Client: The target is a DUF7674 domain-containing protein from Bacillales.

Target sequence: MMNLIYKNIVQEMLKIIPQLLPFYEKELEDLWIKEGEIPPHVAFGNILNPFLMNQLQKQQLTIEDEQLLVRIFIFLENMALSNDVEIRNVVCVTVMARIGDDINVLKNALKYVGNETRRLSREVETLYGRKVNLNILQ

Starting minibinder: MTREEIEREAVELLAKEVPGVRYEKLPEGGYRLHVPPEVVDEAVAFIHELGLPNPKQRIMSAALLMLLYDDIRRQR

Structure prediction before any mutation:
Amino acid sequence: MMNLIYKNIVQEMLKIIPQLLPFYEKELEDLWIKEGEIPPHVAFGNILNPFLMNQLQKQQLTIEDEQLLVRIFIFLENMALSNDVEIRNVVCVTVMARIGDDINVLKNALKYVGNETRRLSREVETLYGRKVNLNILQ
Amino acid sequence: MTREEIEREAVELLAKEVPGVRYEKLPEGGYRLHVPPEVVDEAVAFIHELGLPNPKQRIMSAALLMLLYDDIRRQR
Repeated sequence: MMNLIYKNIVQEMLKIIPQLLPFYEKELEDLWIKEGEIPPHVAFGNILNPFLMNQLQKQQLTIEDEQLLVRIFIFLENMALSNDVEIRNVVCVTVMARIGDDINVLKNALKYVGNETRRLSREVETLYGRKVNLNILQ
Repeated sequence: MTREEIEREAVELLAKEVPGVRYEKLPEGGYRLHVPPEVVDEAVAFIHELGLPNPKQRIMSAALLMLLYDDIRRQR
């Protein structure tokens, strides 16, 4: 299990998903950030989430796309297993909350979601009262 | 609570507690913050403290941070 630290989690995301680096760099430019970093909720919410929503809406994925999704959700599961509540919160209220906005995306995500990520998804769906989502997350 | 209901509560609280912060409701739903540059640091500090106590406030804090950075982007 990787030892994740909240202040480094965005850089870990970029190591696992190098395809996001151009989007991260554009976000830095758009936000006029010369020194420092984009906060994790903003980076995961504005960079990772659009990528995930797009991929998980597809009816067919290439083997390479599926392998990338597997790596992403393993990374999310490592975050979900962290002792740091701030790291778990990114998975719960930013990533899985967004996936849950579309039940078909959530259904497609279930083949990749690890056990702890699934538990965090149930938590946010409970808070939002999204009962149909809770039924498929059992 | 819906995402929009949580966002409404969050923007109302930030605007009440951090002078200069304003918000508007978008016609299609959702909210937009307006945070003058001189109060951004105060807003960030409030948003961090808001997210400490419980799960609902953690959702509010994350939502506000997203809205704040959307506003920063728009001011460019």

Consultant: The structures and binding outcomes here are all predictions, with no measurements behind them.

Client: What does L65F do? The binder's L65, in helix 3, rests against target P39 and V42.

Consultant: Computed binding probably goes down. F65 keeps P39 but trades V42 for target H41, and binder P55 loses target L127. The rigid ring may shift how the helix sits.

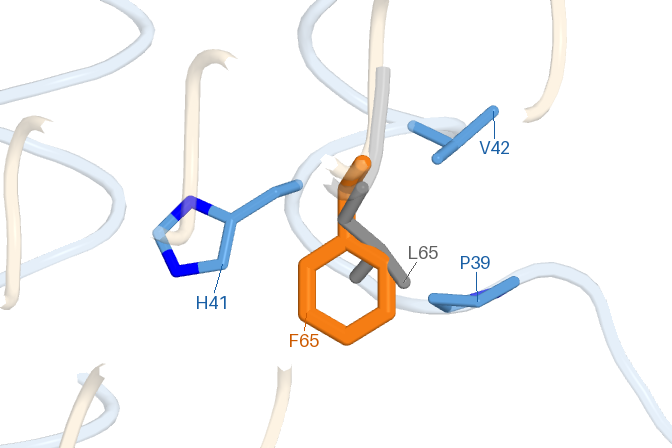
L65F beside target P39, H41 and V42, with the old side chain gray, the new one orange and target residues blue. The close-ups each come from a single predicted structure, whose polar contacts are dashed; the description keeps to bonds found in a majority of the models.

Client: And R3Y? In helix 1, R3 forms a salt bridge with target D101, hydrogen-bonds to the A97 backbone and touches Y128, near the like-charged R130.

Consultant: That is a large predicted loss, with no reliable placement of the binder. Tyrosine has no positive charge to pair with D101, which may be part of the cost.

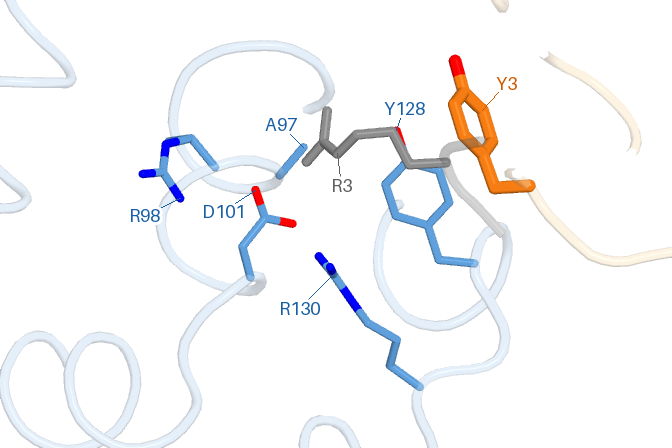
R3Y overlaid on the earlier pose, near target A97, D101 and Y128.

Client: What about Y69W with R76I? Y69 in helix 3 contacts target L31, P39 and V42, while the terminal R76 lies against target W32.

Consultant: The modelled interaction gets much weaker, and no clear binding arrangement emerges. Tryptophan may be too bulky here, but either mutation could be responsible.

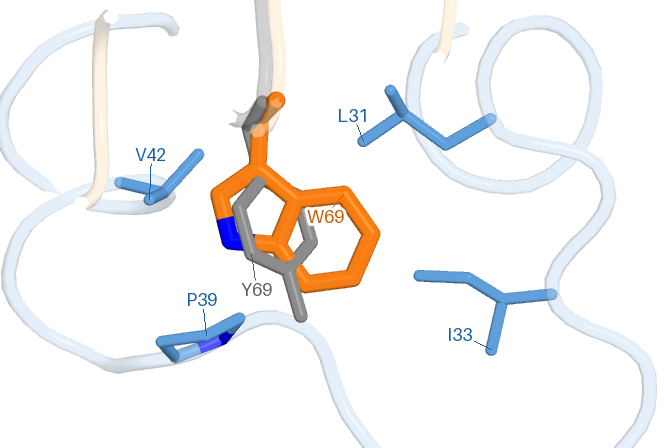
Y69W among target L31, P39 and V42.

Client: Suppose R58W comes with R76M. R58 in helix 3 touches target N89, and R76 touches target W32.

Consultant: This variant is predicted to bind far more weakly. Its position on the target is uncertain, so contacts cannot tell us which mutation matters.

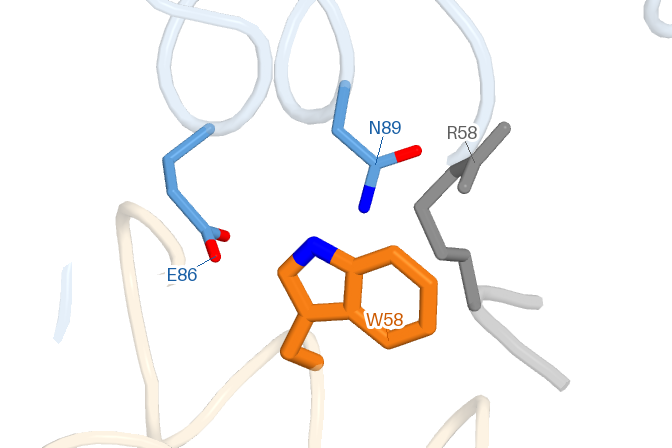
R58W overlaid on the earlier pose, beside target E86 and N89.

Client: How about R3D with R76I, replacing the arginines that meet target D101 and W32?

Consultant: Computed binding falls sharply, leaving no dependable pose. Aspartate could repel D101, although its effect cannot be separated from that of R76I.

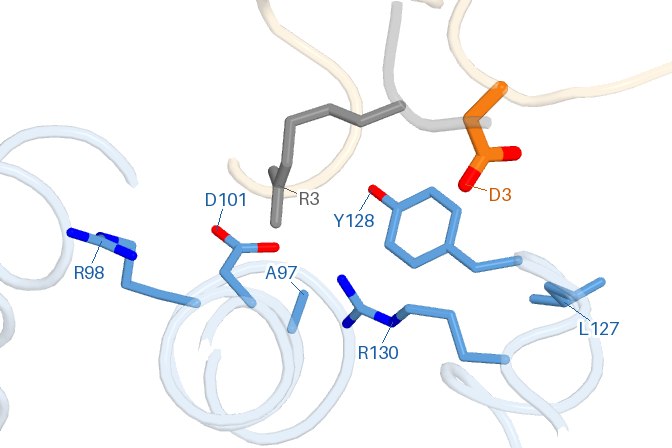
R3D overlaid on the earlier pose, near target D101, Y128 and R130.

Client: What happens with P55L and R58A in helix 3? P55 contacts target L127, and R58 contacts target N89.

Consultant: The pair gives a large predicted loss. The binder has no convincing placement, so the cause is unclear.

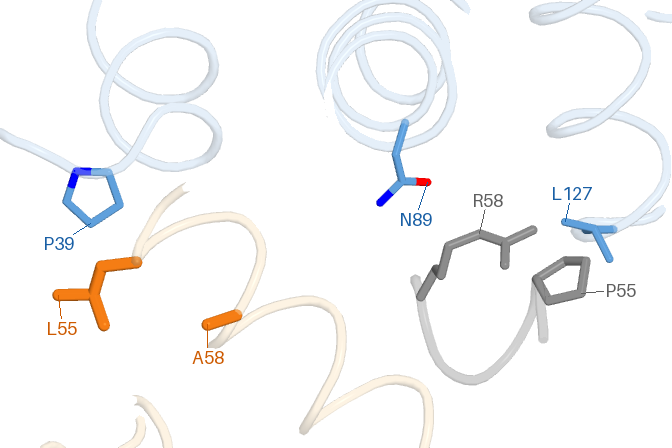
P55L and R58A overlaid on the earlier pose, with target N89 and L127.

Client: And Y69S alone, where the ring lies against target L31, P39 and V42?

Consultant: It is predicted to be strongly deleterious. S69 keeps only V42 of those three, and binder L65 loses P39 and V42. Serine does hydrogen-bond to target N46, and binder R73 gains a salt bridge to target D30, but these polar links apparently cannot replace the ring's hydrophobic coverage.

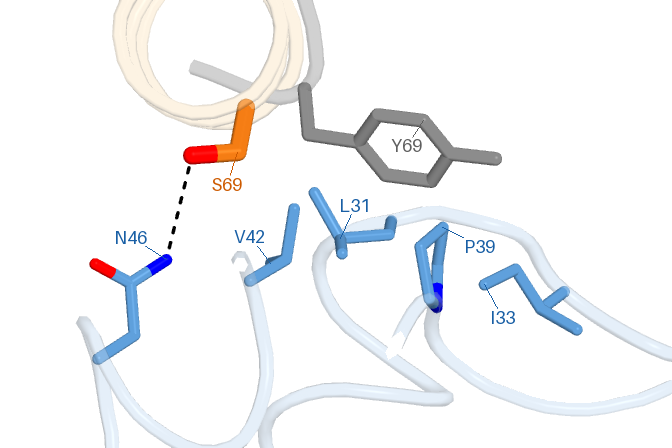
Y69S with target L31, P39, V42 and N46.

Client: What does I59A do? I59, in helix 3, meets target V93, L127 and Y128.

Consultant: Computed binding goes up, and this replaces the start as the best design so far. A59 touches only V93, and binder P55 loses target L127. Lost contacts don't explain a gain, though isoleucine may have been crowding this spot.

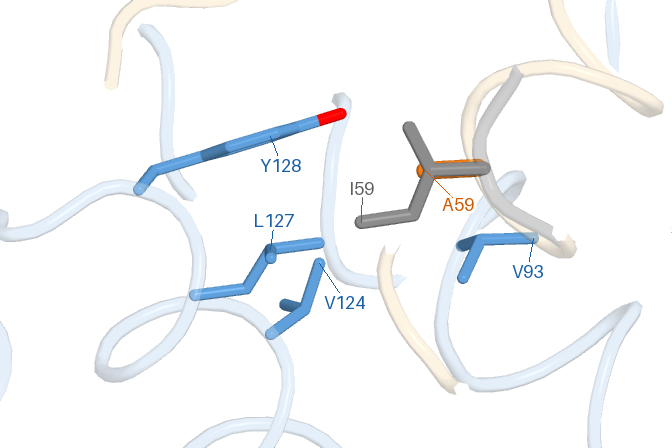
I59A facing target V93, L127 and Y128.

Client: With A59 kept, what about R3K and R73H? R3 pairs with target D101 and touches Y128. R73, in helix 3, pairs with target E27 and touches D30 and L31.

Consultant: The modelled interaction becomes far weaker. K3 keeps both partners, whereas H73 retains only D30, and binder I72 loses target L31. That points toward the shorter, mostly uncharged histidine, without clearing the lysine.

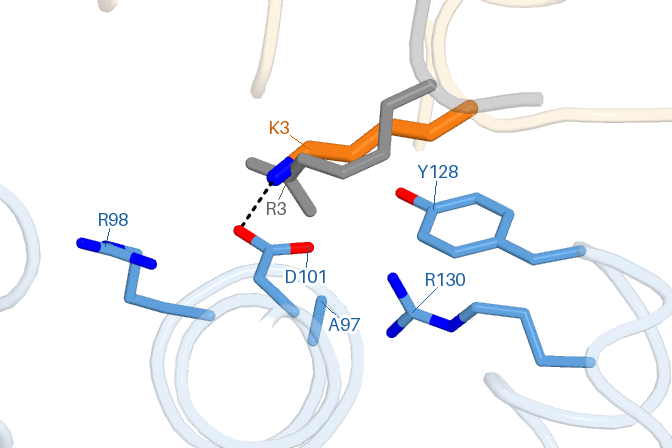
R3K near target D101 and Y128.

Client: And R58A by itself on the A59 design, where R58 leans on target N89?

Consultant: A large predicted gain makes this the best design so far. A58 touches target N89 and V93. The binder's G51 backbone now hydrogen-bonds to N89, while its L52 and P55 reach target E86 and E123, respectively. Removing the long side chain plausibly lets neighboring residues settle closer.

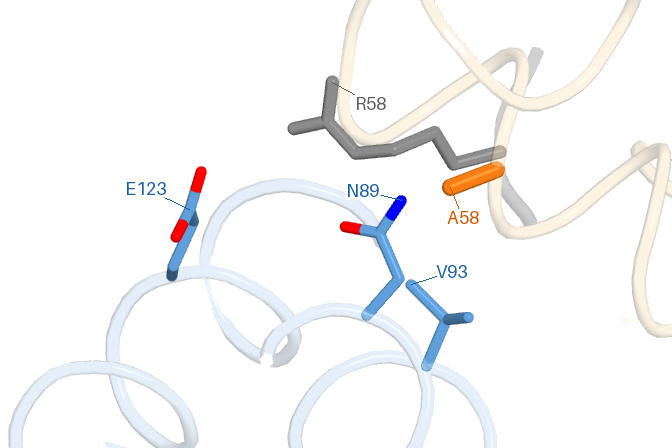
R58A with target N89, V93 and E123.

Client: Carrying A58 and A59 forward, what does R3G do? Here R3 bonds with target D101 and the A97 backbone, close to R130.

Consultant: Computed binding drops steeply, and the pose becomes uncertain. Glycine cannot supply either side-chain bond and may also loosen helix 1.

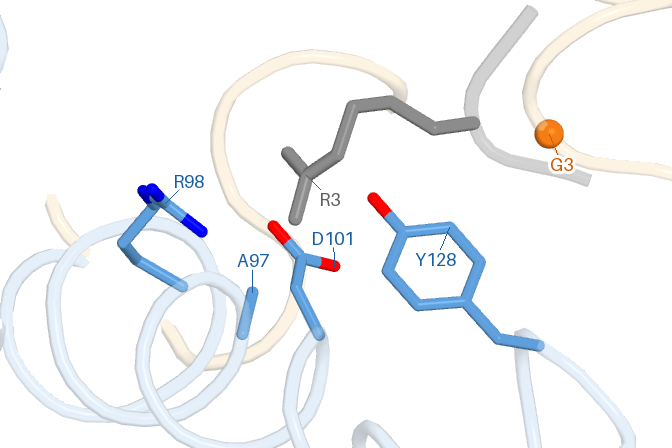
R3G overlaid on the earlier pose, near target A97 and D101.

Client: What about K56R? K56, in helix 3, lies against target L127.

Consultant: It is predicted to be neutral and isn't kept. R56 still touches L127, probably because both side chains have a long aliphatic stem. Binder G51 loses its hydrogen bond to target N89 at no evident cost.

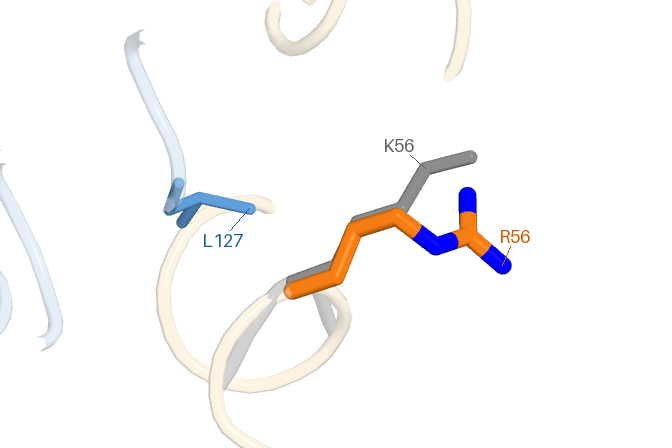
K56R beside target L127.

Client: And M66Q? M66, in helix 3, covers target V42, G45 and N46.

Consultant: Computed binding stays about level, so M66 remains. Glutamine exchanges that packing for a hydrogen bond to N46, and the two may roughly balance.

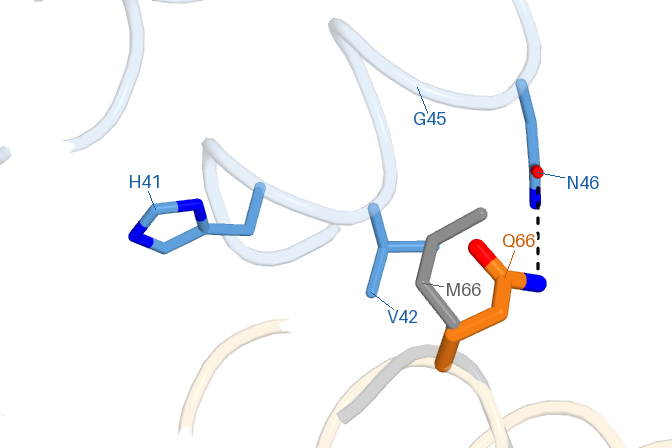
M66Q with target V42, G45 and N46.

Client: How does R8E fare? R8, in helix 1, has no consistent target contact.

Consultant: The modelled interaction is essentially unchanged, and R8 stays. E8 finds no steady partner either, which likely explains why the charge reversal is tolerated, although the bond from binder G51 to target N89 disappears.

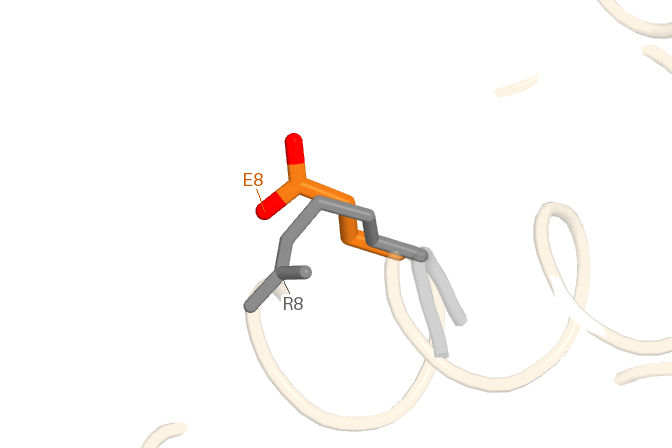
R8E, with no target residue close enough to draw.

Client: What if K56, against target L127, takes the mutation K56M?

Consultant: There is no real predicted change, and K56 is retained. M56 keeps L127, binder I6 also reaches it, and binder G51 again loses its hydrogen bond. Charge seems unimportant at position 56.

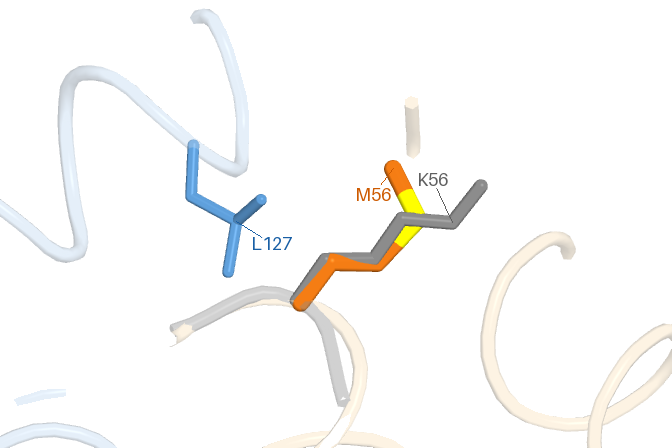
K56M beside target L127.

Client: And P55K with R73V? P55 now touches target E123, while R73 pairs with target E27 and contacts D30 and L31.

Consultant: Together they are predicted to be highly deleterious, with no trustworthy pose. Valine cannot make the E27 salt bridge, a suggestive parallel with R73H, but P55K may contribute too.

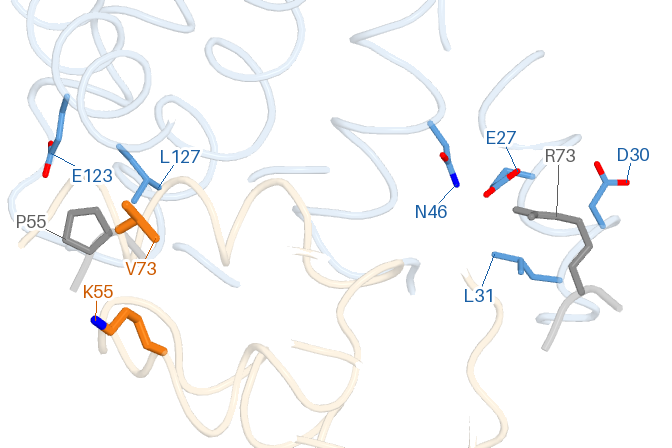
R73V and P55K overlaid on the earlier pose, with target E27, D30, L31 and E123.

Client: What about A59I with I72M? A59 touches target V93, and I72, in helix 3, just grazes target L31.

Consultant: The variant is predicted to bind more weakly. I59 regains target L127 and Y128, binder G51 loses its bond to target N89, and M72 still only brushes L31. This fits crowding at position 59, though I72M is not ruled out.

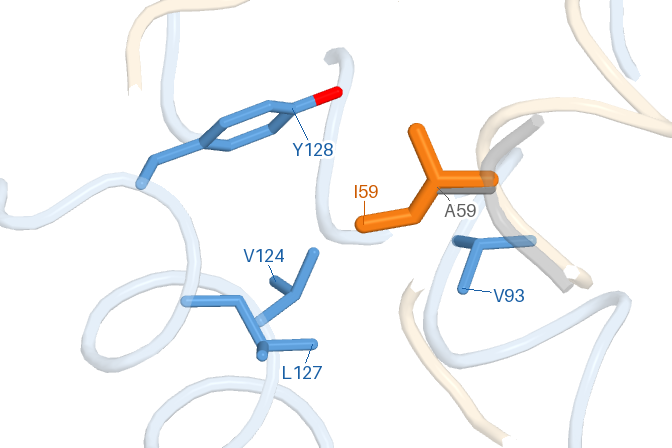
A59I facing target V93, L127 and Y128.

Client: And P55L with L65Y? In the best design so far, P55 contacts target E123 and L65 contacts target H41.

Consultant: The modelled interaction gets stronger, and both mutations are kept. L55 reaches target V93, E123 and L127, while Y65 spans target P39, H41 and V42. Binder R3 adds packing against target D101, and binder M66 loses V42. Broader surface coverage may explain the gain, but neither mutation can take sole credit. P55L with R58A is a large predicted loss on the starting design, so the surrounding residues appear to matter.

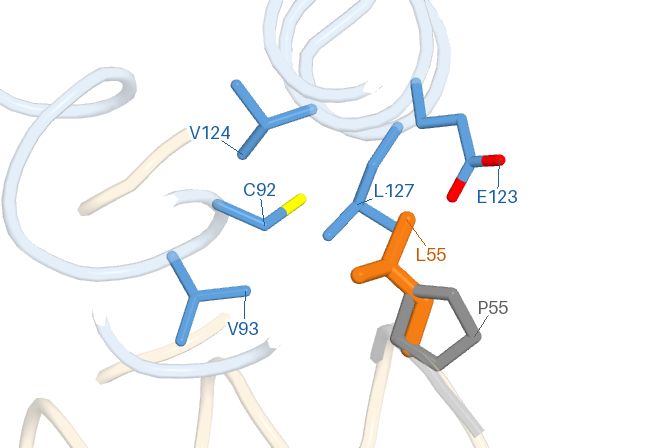
P55L with target V93, E123 and L127.

Client: Which design is best overall?

Consultant: The one carrying P55L, R58A, I59A and L65Y. It is predicted to bind far more tightly than the start, with a confidently modelled interface.

Its sequence: MTREEIEREAVELLAKEVPGVRYEKLPEGGYRLHVPPEVVDEAVAFIHELGLPNLKQAAMSAALYMLLYDDIRRQR

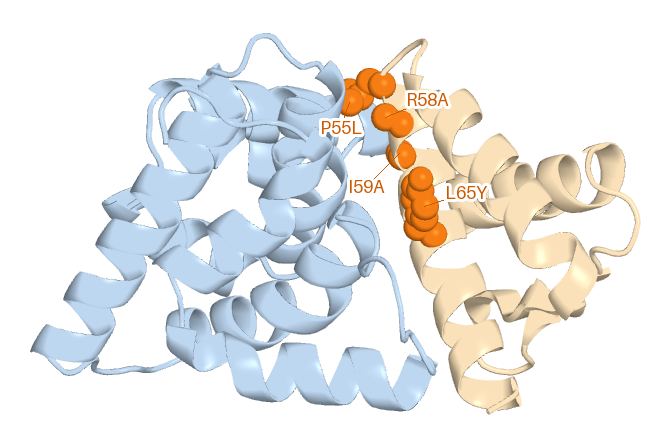
The final complex, with the target pale blue, the binder pale orange and side chains that differ from the start as orange spheres.

Client: So what does this target want from a binder?

Consultant: The predictions favor an interface carried by helix 3, with small residues at binder positions 58 and 59, facing target N89 and V93. They favor Y69 over target L31, P39 and V42 and, alongside the two alanines, the combination of L55 and Y65. Arginine is preferred at position 3, opposite target D101, and probably at 73, opposite target E27, though that position changes only in pairs. Position 56 tolerates lysine, arginine or methionine, 66 accepts methionine or glutamine, and 8 takes either charge.

The predictions argue against tyrosine or glycine at 3, serine at 69, bulk at 58 or 59, and probably phenylalanine at 65, at least in the starting design. Every variant replacing R76 is a large predicted loss but carries a second mutation, so keeping it against target W32 is simply the cautious choice.